Editing a minibinder against a Rieske (2Fe-2S) protein

The target is a Rieske (2Fe-2S) protein from the Terrabacteria group.

Target sequence: MAGVRHRPASSTLVSVAVEYRVGPLDLIPERGGILAVAGDVEVGVFRLGGELRAYENRCRHQGGPVCTGEILGRYEAVLEPDGTIAGERVVDAEPRLVCPWHGWEYDLATGRCASDRRFSLKRYQVSVREGDVYVHV

Starting binder sequence: DKEYKKKAKRAERIMYKLFHIFKILKDKKLVNIYRLYNYIFLQYKAQGDYKKAYETFLEFIERVKKHLQ

Modelled complex:
Amino acid sequence: MAGVRHRPASSTLVSVAVEYRVGPLDLIPERGGILAVAGDVEVGVFRLGGELRAYENRCRHQGGPVCTGEILGRYEAVLEPDGTIAGERVVDAEPRLVCPWHGWEYDLATGRCASDRRFSLKRYQVSVREGDVYVHV
Amino acid sequence: DKEYKKKAKRAERIMYKLFHIFKILKDKKLVNIYRLYNYIFLQYKAQGDYKKAYETFLEFIERVKKHLQ
């Protein structure tokens, strides 16, 4: 019986993703976020371009509370062909989540580490129902 | 190679301490200078190019000195 007596939690001991209510959508500002506890993990839920992203509050460097960090525009060097720095620019359209411990940066849109693309923040599914935000862990 | 790996590790610790100091000072320019050079430093470190990582640290220090003048 695939959990269909009446409610999804009823019929089996099968491990499934658990949905946690985080709060009203209106609490999450554009280019900002909130922290929530979803079971055993702390997650940051962010809004960017009207879409939500949820990441574990655990930096891939040493486990720092990355989701408490500042959200800043991408700051990049402009290089000469020989690799020397010619200048600097800000790309505001590409915000970075900057870990407060050691300044590791992650693309807010994807959670990928900026300096080493092999690493990403752990990402969770997020949904909205009737104005409330849910994270799936 | 081995020598530069040790130098880069020491440099990394110094950069972290400066990052903390820059945040206490609330100097946005210094924080952005850190962000730029830390990003480049970490890219070279991830590639195993410890000599270039260390050279990036030296450039960072000079850039910070220039800003403070």

All structures and binding changes described here are computational predictions, not experimental observations.

The first candidate applies p.His67Tyr to the starting design, our template until something improves on it. Binder His67, in helix 3, has no lasting contact with the target. Predicted binding moves neither up nor down. Tyrosine finds no partner either, which probably explains the indifference, and the template stays.

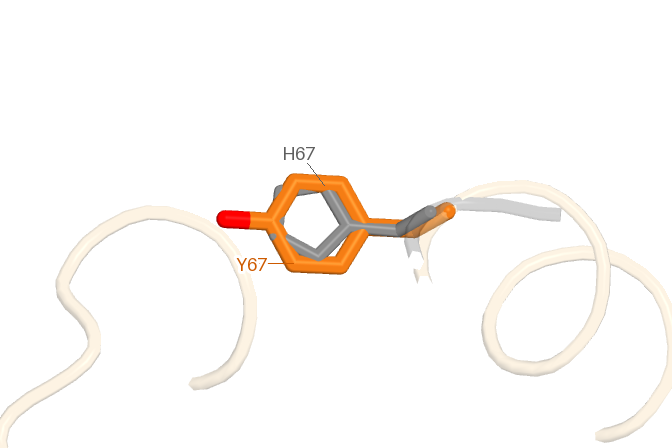
The p.His67Tyr site, with the old side chain gray and the new one orange; target residues, blue in close-ups, are too distant to appear here. Only one of the repeated predictions is pictured each time, with dashes for its possible hydrogen bonds; the text follows the consensus of the predictions, so the two can differ.

The edit p.Arg35Lys changes a helix 2 arginine that rests against target Leu72, hydrogen-bonds to the Gly73 backbone and forms a salt bridge with Glu105. In the model it hurts binding badly, and it is dropped. Lysine cannot be placed reliably, so its contacts are unknown, but positive charge alone is apparently not enough.

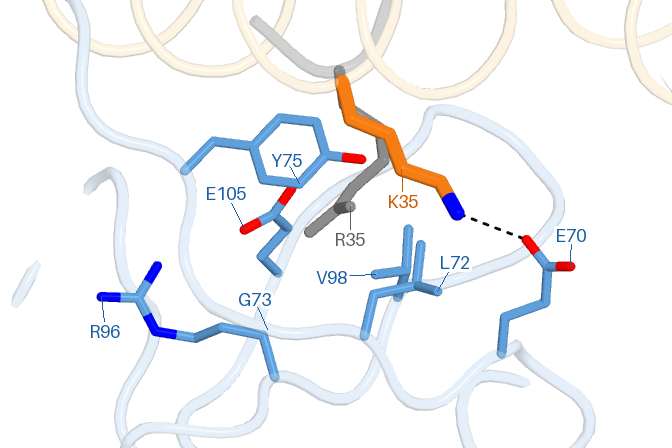
The p.Arg35Lys edit with target Leu72, Gly73 and Glu105.

With p.Arg35His, a compact ring replaces that same link to target Leu72, Gly73 and Glu105. This candidate's computed binding is far weaker than the template's. Histidine lies against target Tyr75 instead, and binder Lys29 loses its salt bridge to target Glu88. The ring probably cannot span arginine's partners.

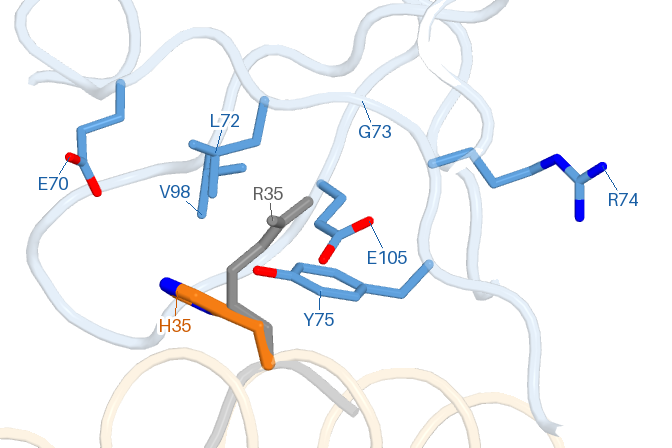
The p.Arg35His edit with target Leu72, Tyr75 and Glu105.

Next, p.Arg35Ile puts a branched hydrocarbon where arginine meets target Leu72, Gly73 and Glu105. The predicted consequence is a loss of binding. Isoleucine settles on target Tyr75, binder Asn32 gains a hydrogen bond to that tyrosine, and binder Glu59 reaches target Thr84 and Ile85. These additions seem not to repay arginine's polar bonds, so Arg35 stays.

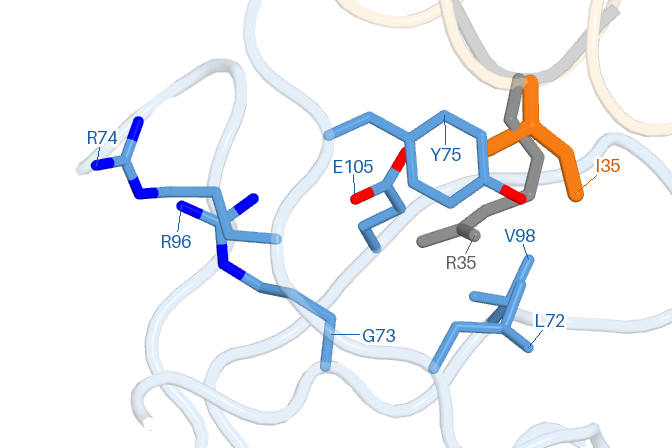
The p.Arg35Ile edit with target Gly73, Tyr75 and Glu105.

The edit p.Leu36Tyr enlarges a helix 2 residue lying on the target strand at Tyr75, Glu76 and Ala77. Per the model, binding falls below the template's. Tyrosine keeps Tyr75 and Ala77 but leaves Glu76, while binder Arg63 trades its salt bridge with target Glu88 for contact with Ile85. The larger ring may unsettle the fit along this strand.

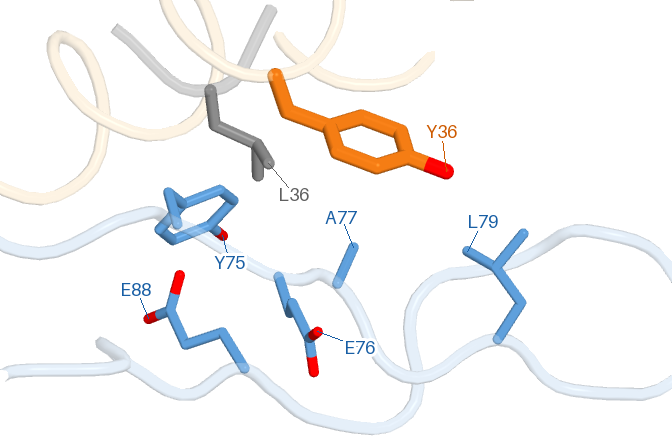
The p.Leu36Tyr edit with target Tyr75, Glu76, Ala77 and Glu88.

Binder Asn38, in helix 2, hydrogen-bonds to the backbone of target His102, and p.Asn38Glu makes it longer and acidic. This is predicted to hurt binding severely and is discarded. Glutamate only grazes target His102 and Trp104; binder Ile40 gains target Ile85, but binder Ala46 loses target Asp116. A likely cost is holding an unpaired charge at the interface.

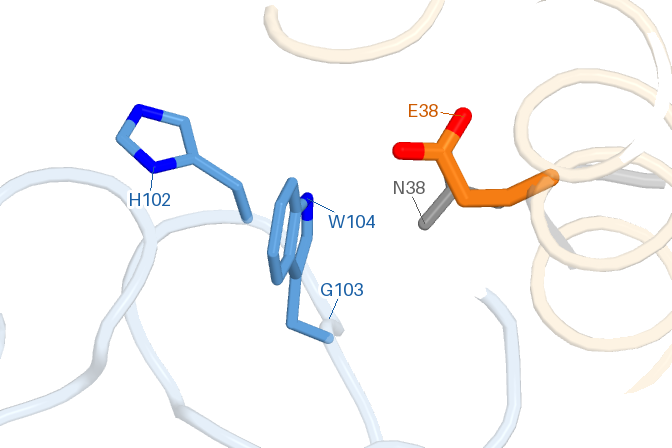
The p.Asn38Glu edit with target His102, Gly103 and Trp104.

In helix 1, p.Lys23Met replaces a lysine that hydrogen-bonds to the backbone of target Pro100. Modelled binding is weaker than the template's. Methionine, unable to donate that bond, leans on target Glu70. Binder Phe19 picks up target Pro100, but binder Asn38 loses its hydrogen bond and Ala46 its contact. The lysine may help hold the binder in register.

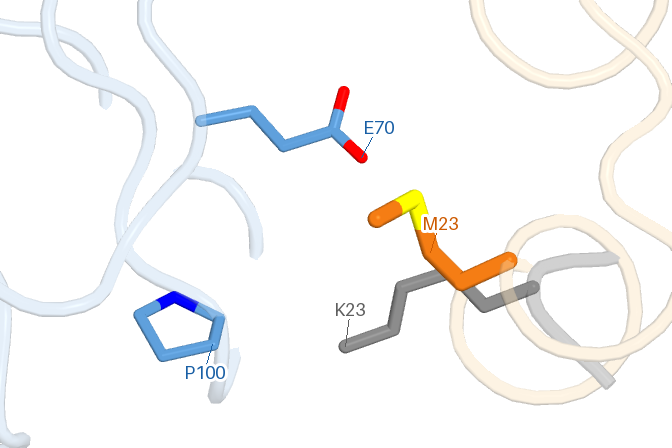
The p.Lys23Met edit with target Glu70 and Pro100.

The edit p.Tyr39Met swaps a helix 2 ring, resting on target loop residues Ala114 and Ser115, for a flexible chain. The computed result is a gain in binding, and this candidate becomes the template. Methionine keeps both partners and adds target Glu105, perhaps because it follows the surface better than a rigid ring.

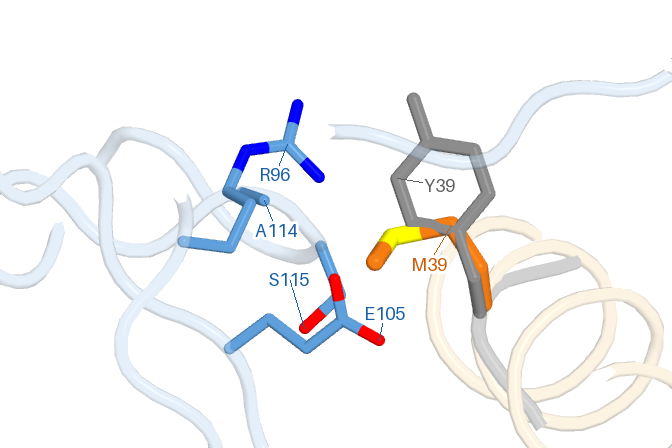
The p.Tyr39Met edit with target Glu105, Ala114 and Ser115.

On this new template, p.Arg35Ile again replaces the arginine that engages target Leu72, Gly73 and Glu105. Predicted binding moves downward, and the edit is left behind. Isoleucine again lies on target Tyr75. Binder Asn32 and Gln43 gain hydrogen bonds, but Met39 slips off target Ala114 and Ser115, suggesting that arginine also helps position its neighbours.

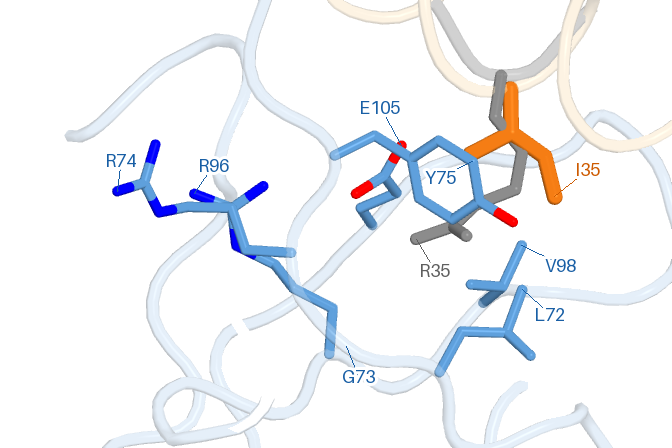
The p.Arg35Ile edit with target Leu72, Gly73, Tyr75 and Glu105.

The edit p.Glu59Lys reverses the charge of a helix 3 residue with no persistent target contact. In the model it helps binding, and it joins Met39 in the template. Lysine has no stable partner either, so contacts do not explain the gain. Longer-range electrostatics is one possibility.

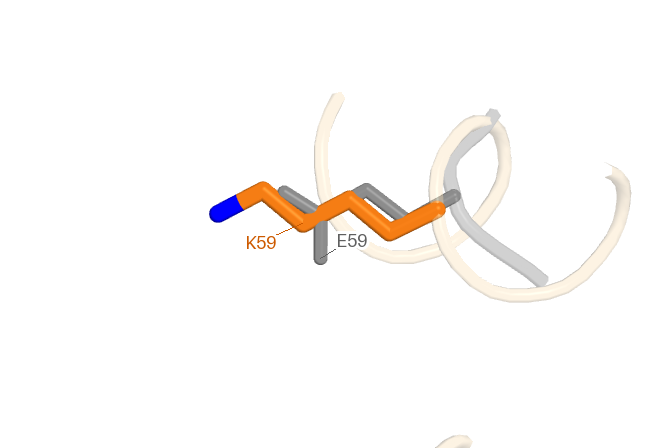
The p.Glu59Lys site, with no target residue near enough to draw.

With p.Ile33Gln, a helix 2 residue that just brushes target Tyr75 and Glu88 becomes polar. This candidate is expected to bind more weakly than the template. Glutamine hydrogen-bonds to target Glu88, while binder Lys29 loses its salt bridge there. The new bond may displace a more useful one, or isoleucine may support the binder's own fold.

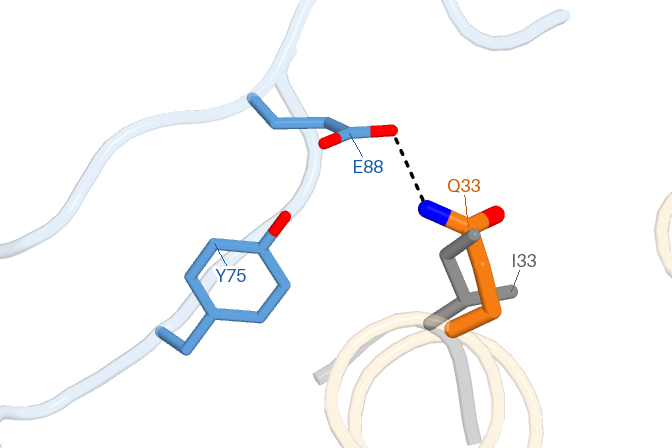
The p.Ile33Gln edit with target Tyr75 and Glu88.

The edit p.Leu42Thr puts a smaller, more polar residue where helix 2 presses on target Trp104 and Ser115. It makes no appreciable difference to computed binding, and the template keeps leucine. Threonine touches the same partners, which probably accounts for the tolerance.

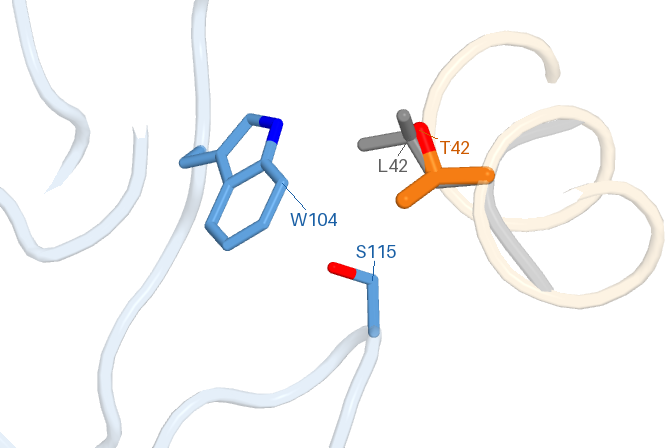
The p.Leu42Thr edit with target Trp104 and Ser115.

Next, p.Asn38Ser shortens the side chain that bonds to the backbone of target His102. Per the model, binding holds about level, so the template is unchanged. Serine makes no lasting contact. Binder Tyr16 gains a hydrogen bond to target Trp104, and binder Arg35 and Ala46 add packing, while Arg63 loses its salt bridge. Asparagine's bond appears replaceable.

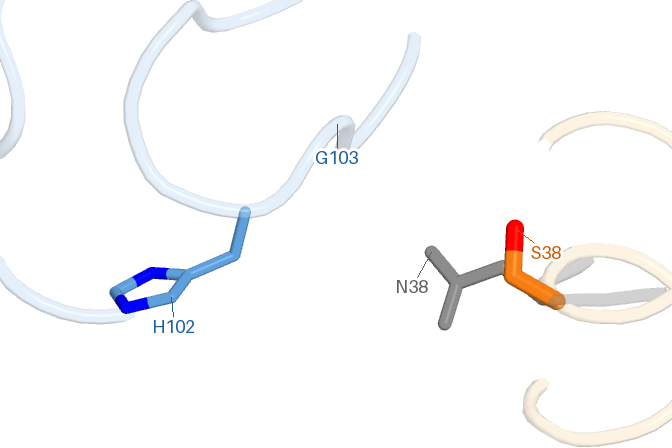
The p.Asn38Ser edit with target His102 and Gly103.

The edit p.Asn32Lys adds a positive charge where helix 2 sits against target Tyr75. It seems not to matter for predicted binding and is not kept. Lysine stays on Tyr75, and binder Arg35, Leu36 and Ile40 gain packing, but Lys29 and Arg63 lose their salt bridges to target Glu88. These changes may roughly cancel.

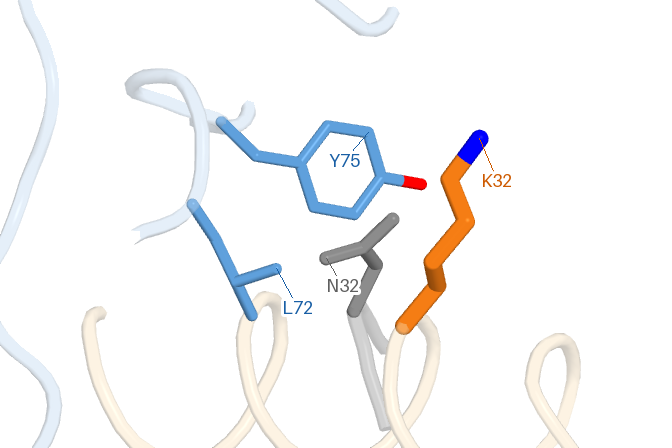
The p.Asn32Lys edit with target Leu72 and Tyr75.

With p.Asn38Leu, a nonpolar side chain of similar size replaces the amide bonded to target His102. Modelled binding is stronger, and this candidate becomes the template. Leucine only skims target His102, Gly103 and Trp104. Binder Tyr16 gains a hydrogen bond to target Trp104 and binder Ala46 meets target Asp116, though binder Met39 leaves target Glu105. Serine brought those gains too, so leucine's edge may come from being easier to bury or from favoring a helix.

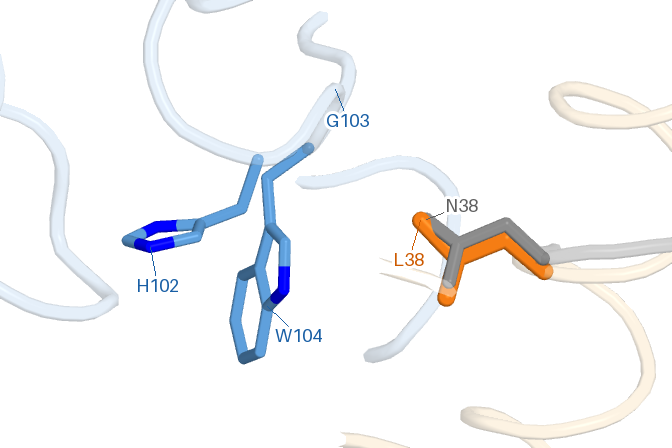
The p.Asn38Leu edit with target His102, Gly103 and Trp104.

The edit p.Arg35Tyr substitutes a large aromatic residue for the arginine that touches target Leu72, bonds to Gly73 and pairs with Glu105. The predicted effect on binding is a loss, so arginine remains. Tyrosine covers target Leu72, Val98 and Gly103, while binder Lys29 loses its bonds to target Tyr75 and Glu88. Packing again seems a poor substitute for arginine's polar interactions.

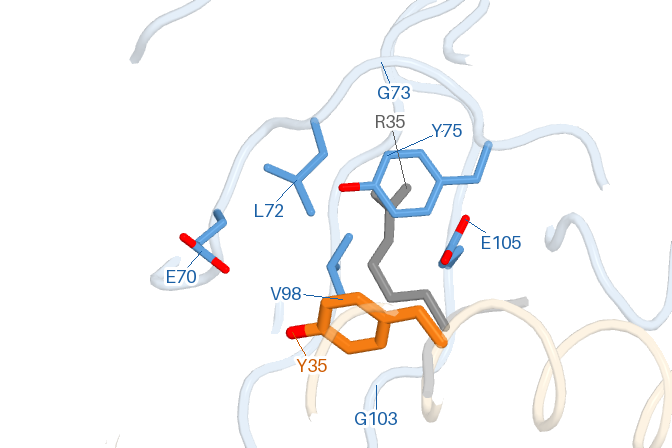
The p.Arg35Tyr edit with target Leu72, Val98, Gly103 and Glu105.

Binder Gln43, in helix 2, rests on target Ser115, and p.Gln43Arg makes it longer and positive. Computed binding stays about where it was, and the template stands. Arginine keeps Ser115 and hydrogen-bonds to the backbone of target Ala114, but approaches target Arg96 and Arg117. Repulsion between like charges may offset the new bond.

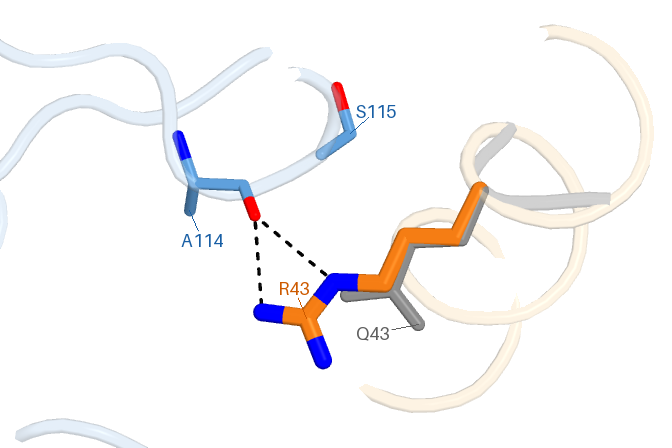
The p.Gln43Arg edit with target Ala114 and Ser115.

The best design carries p.Asn38Leu, p.Tyr39Met and p.Glu59Lys, and is predicted to bind far better than the start, with a confidently modelled interface.

Final binder sequence: DKEYKKKAKRAERIMYKLFHIFKILKDKKLVNIYRLYLMIFLQYKAQGDYKKAYETFLKFIERVKKHLQ

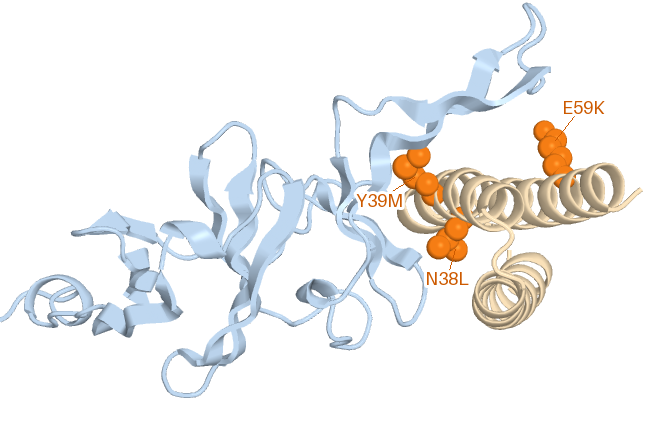
The final complex, with the target pale blue, the binder pale orange and the side chains changed from the start as orange spheres.

The predictions favor a binder that lays helix 2 across the target's strands and neighbouring loops. Position 35 calls for arginine, which reaches both the target's Gly73 backbone and Glu105; lysine, histidine, isoleucine and tyrosine all fare worse. Leucine at 36 and methionine at 39 each suit their surface better than tyrosine. Position 38 does best with leucine and tolerates small neutral polar residues. Lysine is favored over glutamate at 59 despite lacking a steady partner, while positions 32, 42 and 43 accept the substitutions tried.

In helix 1, the models favor keeping Lys23 bonded to the backbone of target Pro100. Binder Tyr16 and Phe19, with Tyr34 from helix 2, engage the target loop around His102, though no edit tests them. The predictions argue against an acidic residue at 38, glutamine at 33 competing for target Glu88, and above all any of the tested replacements for Arg35.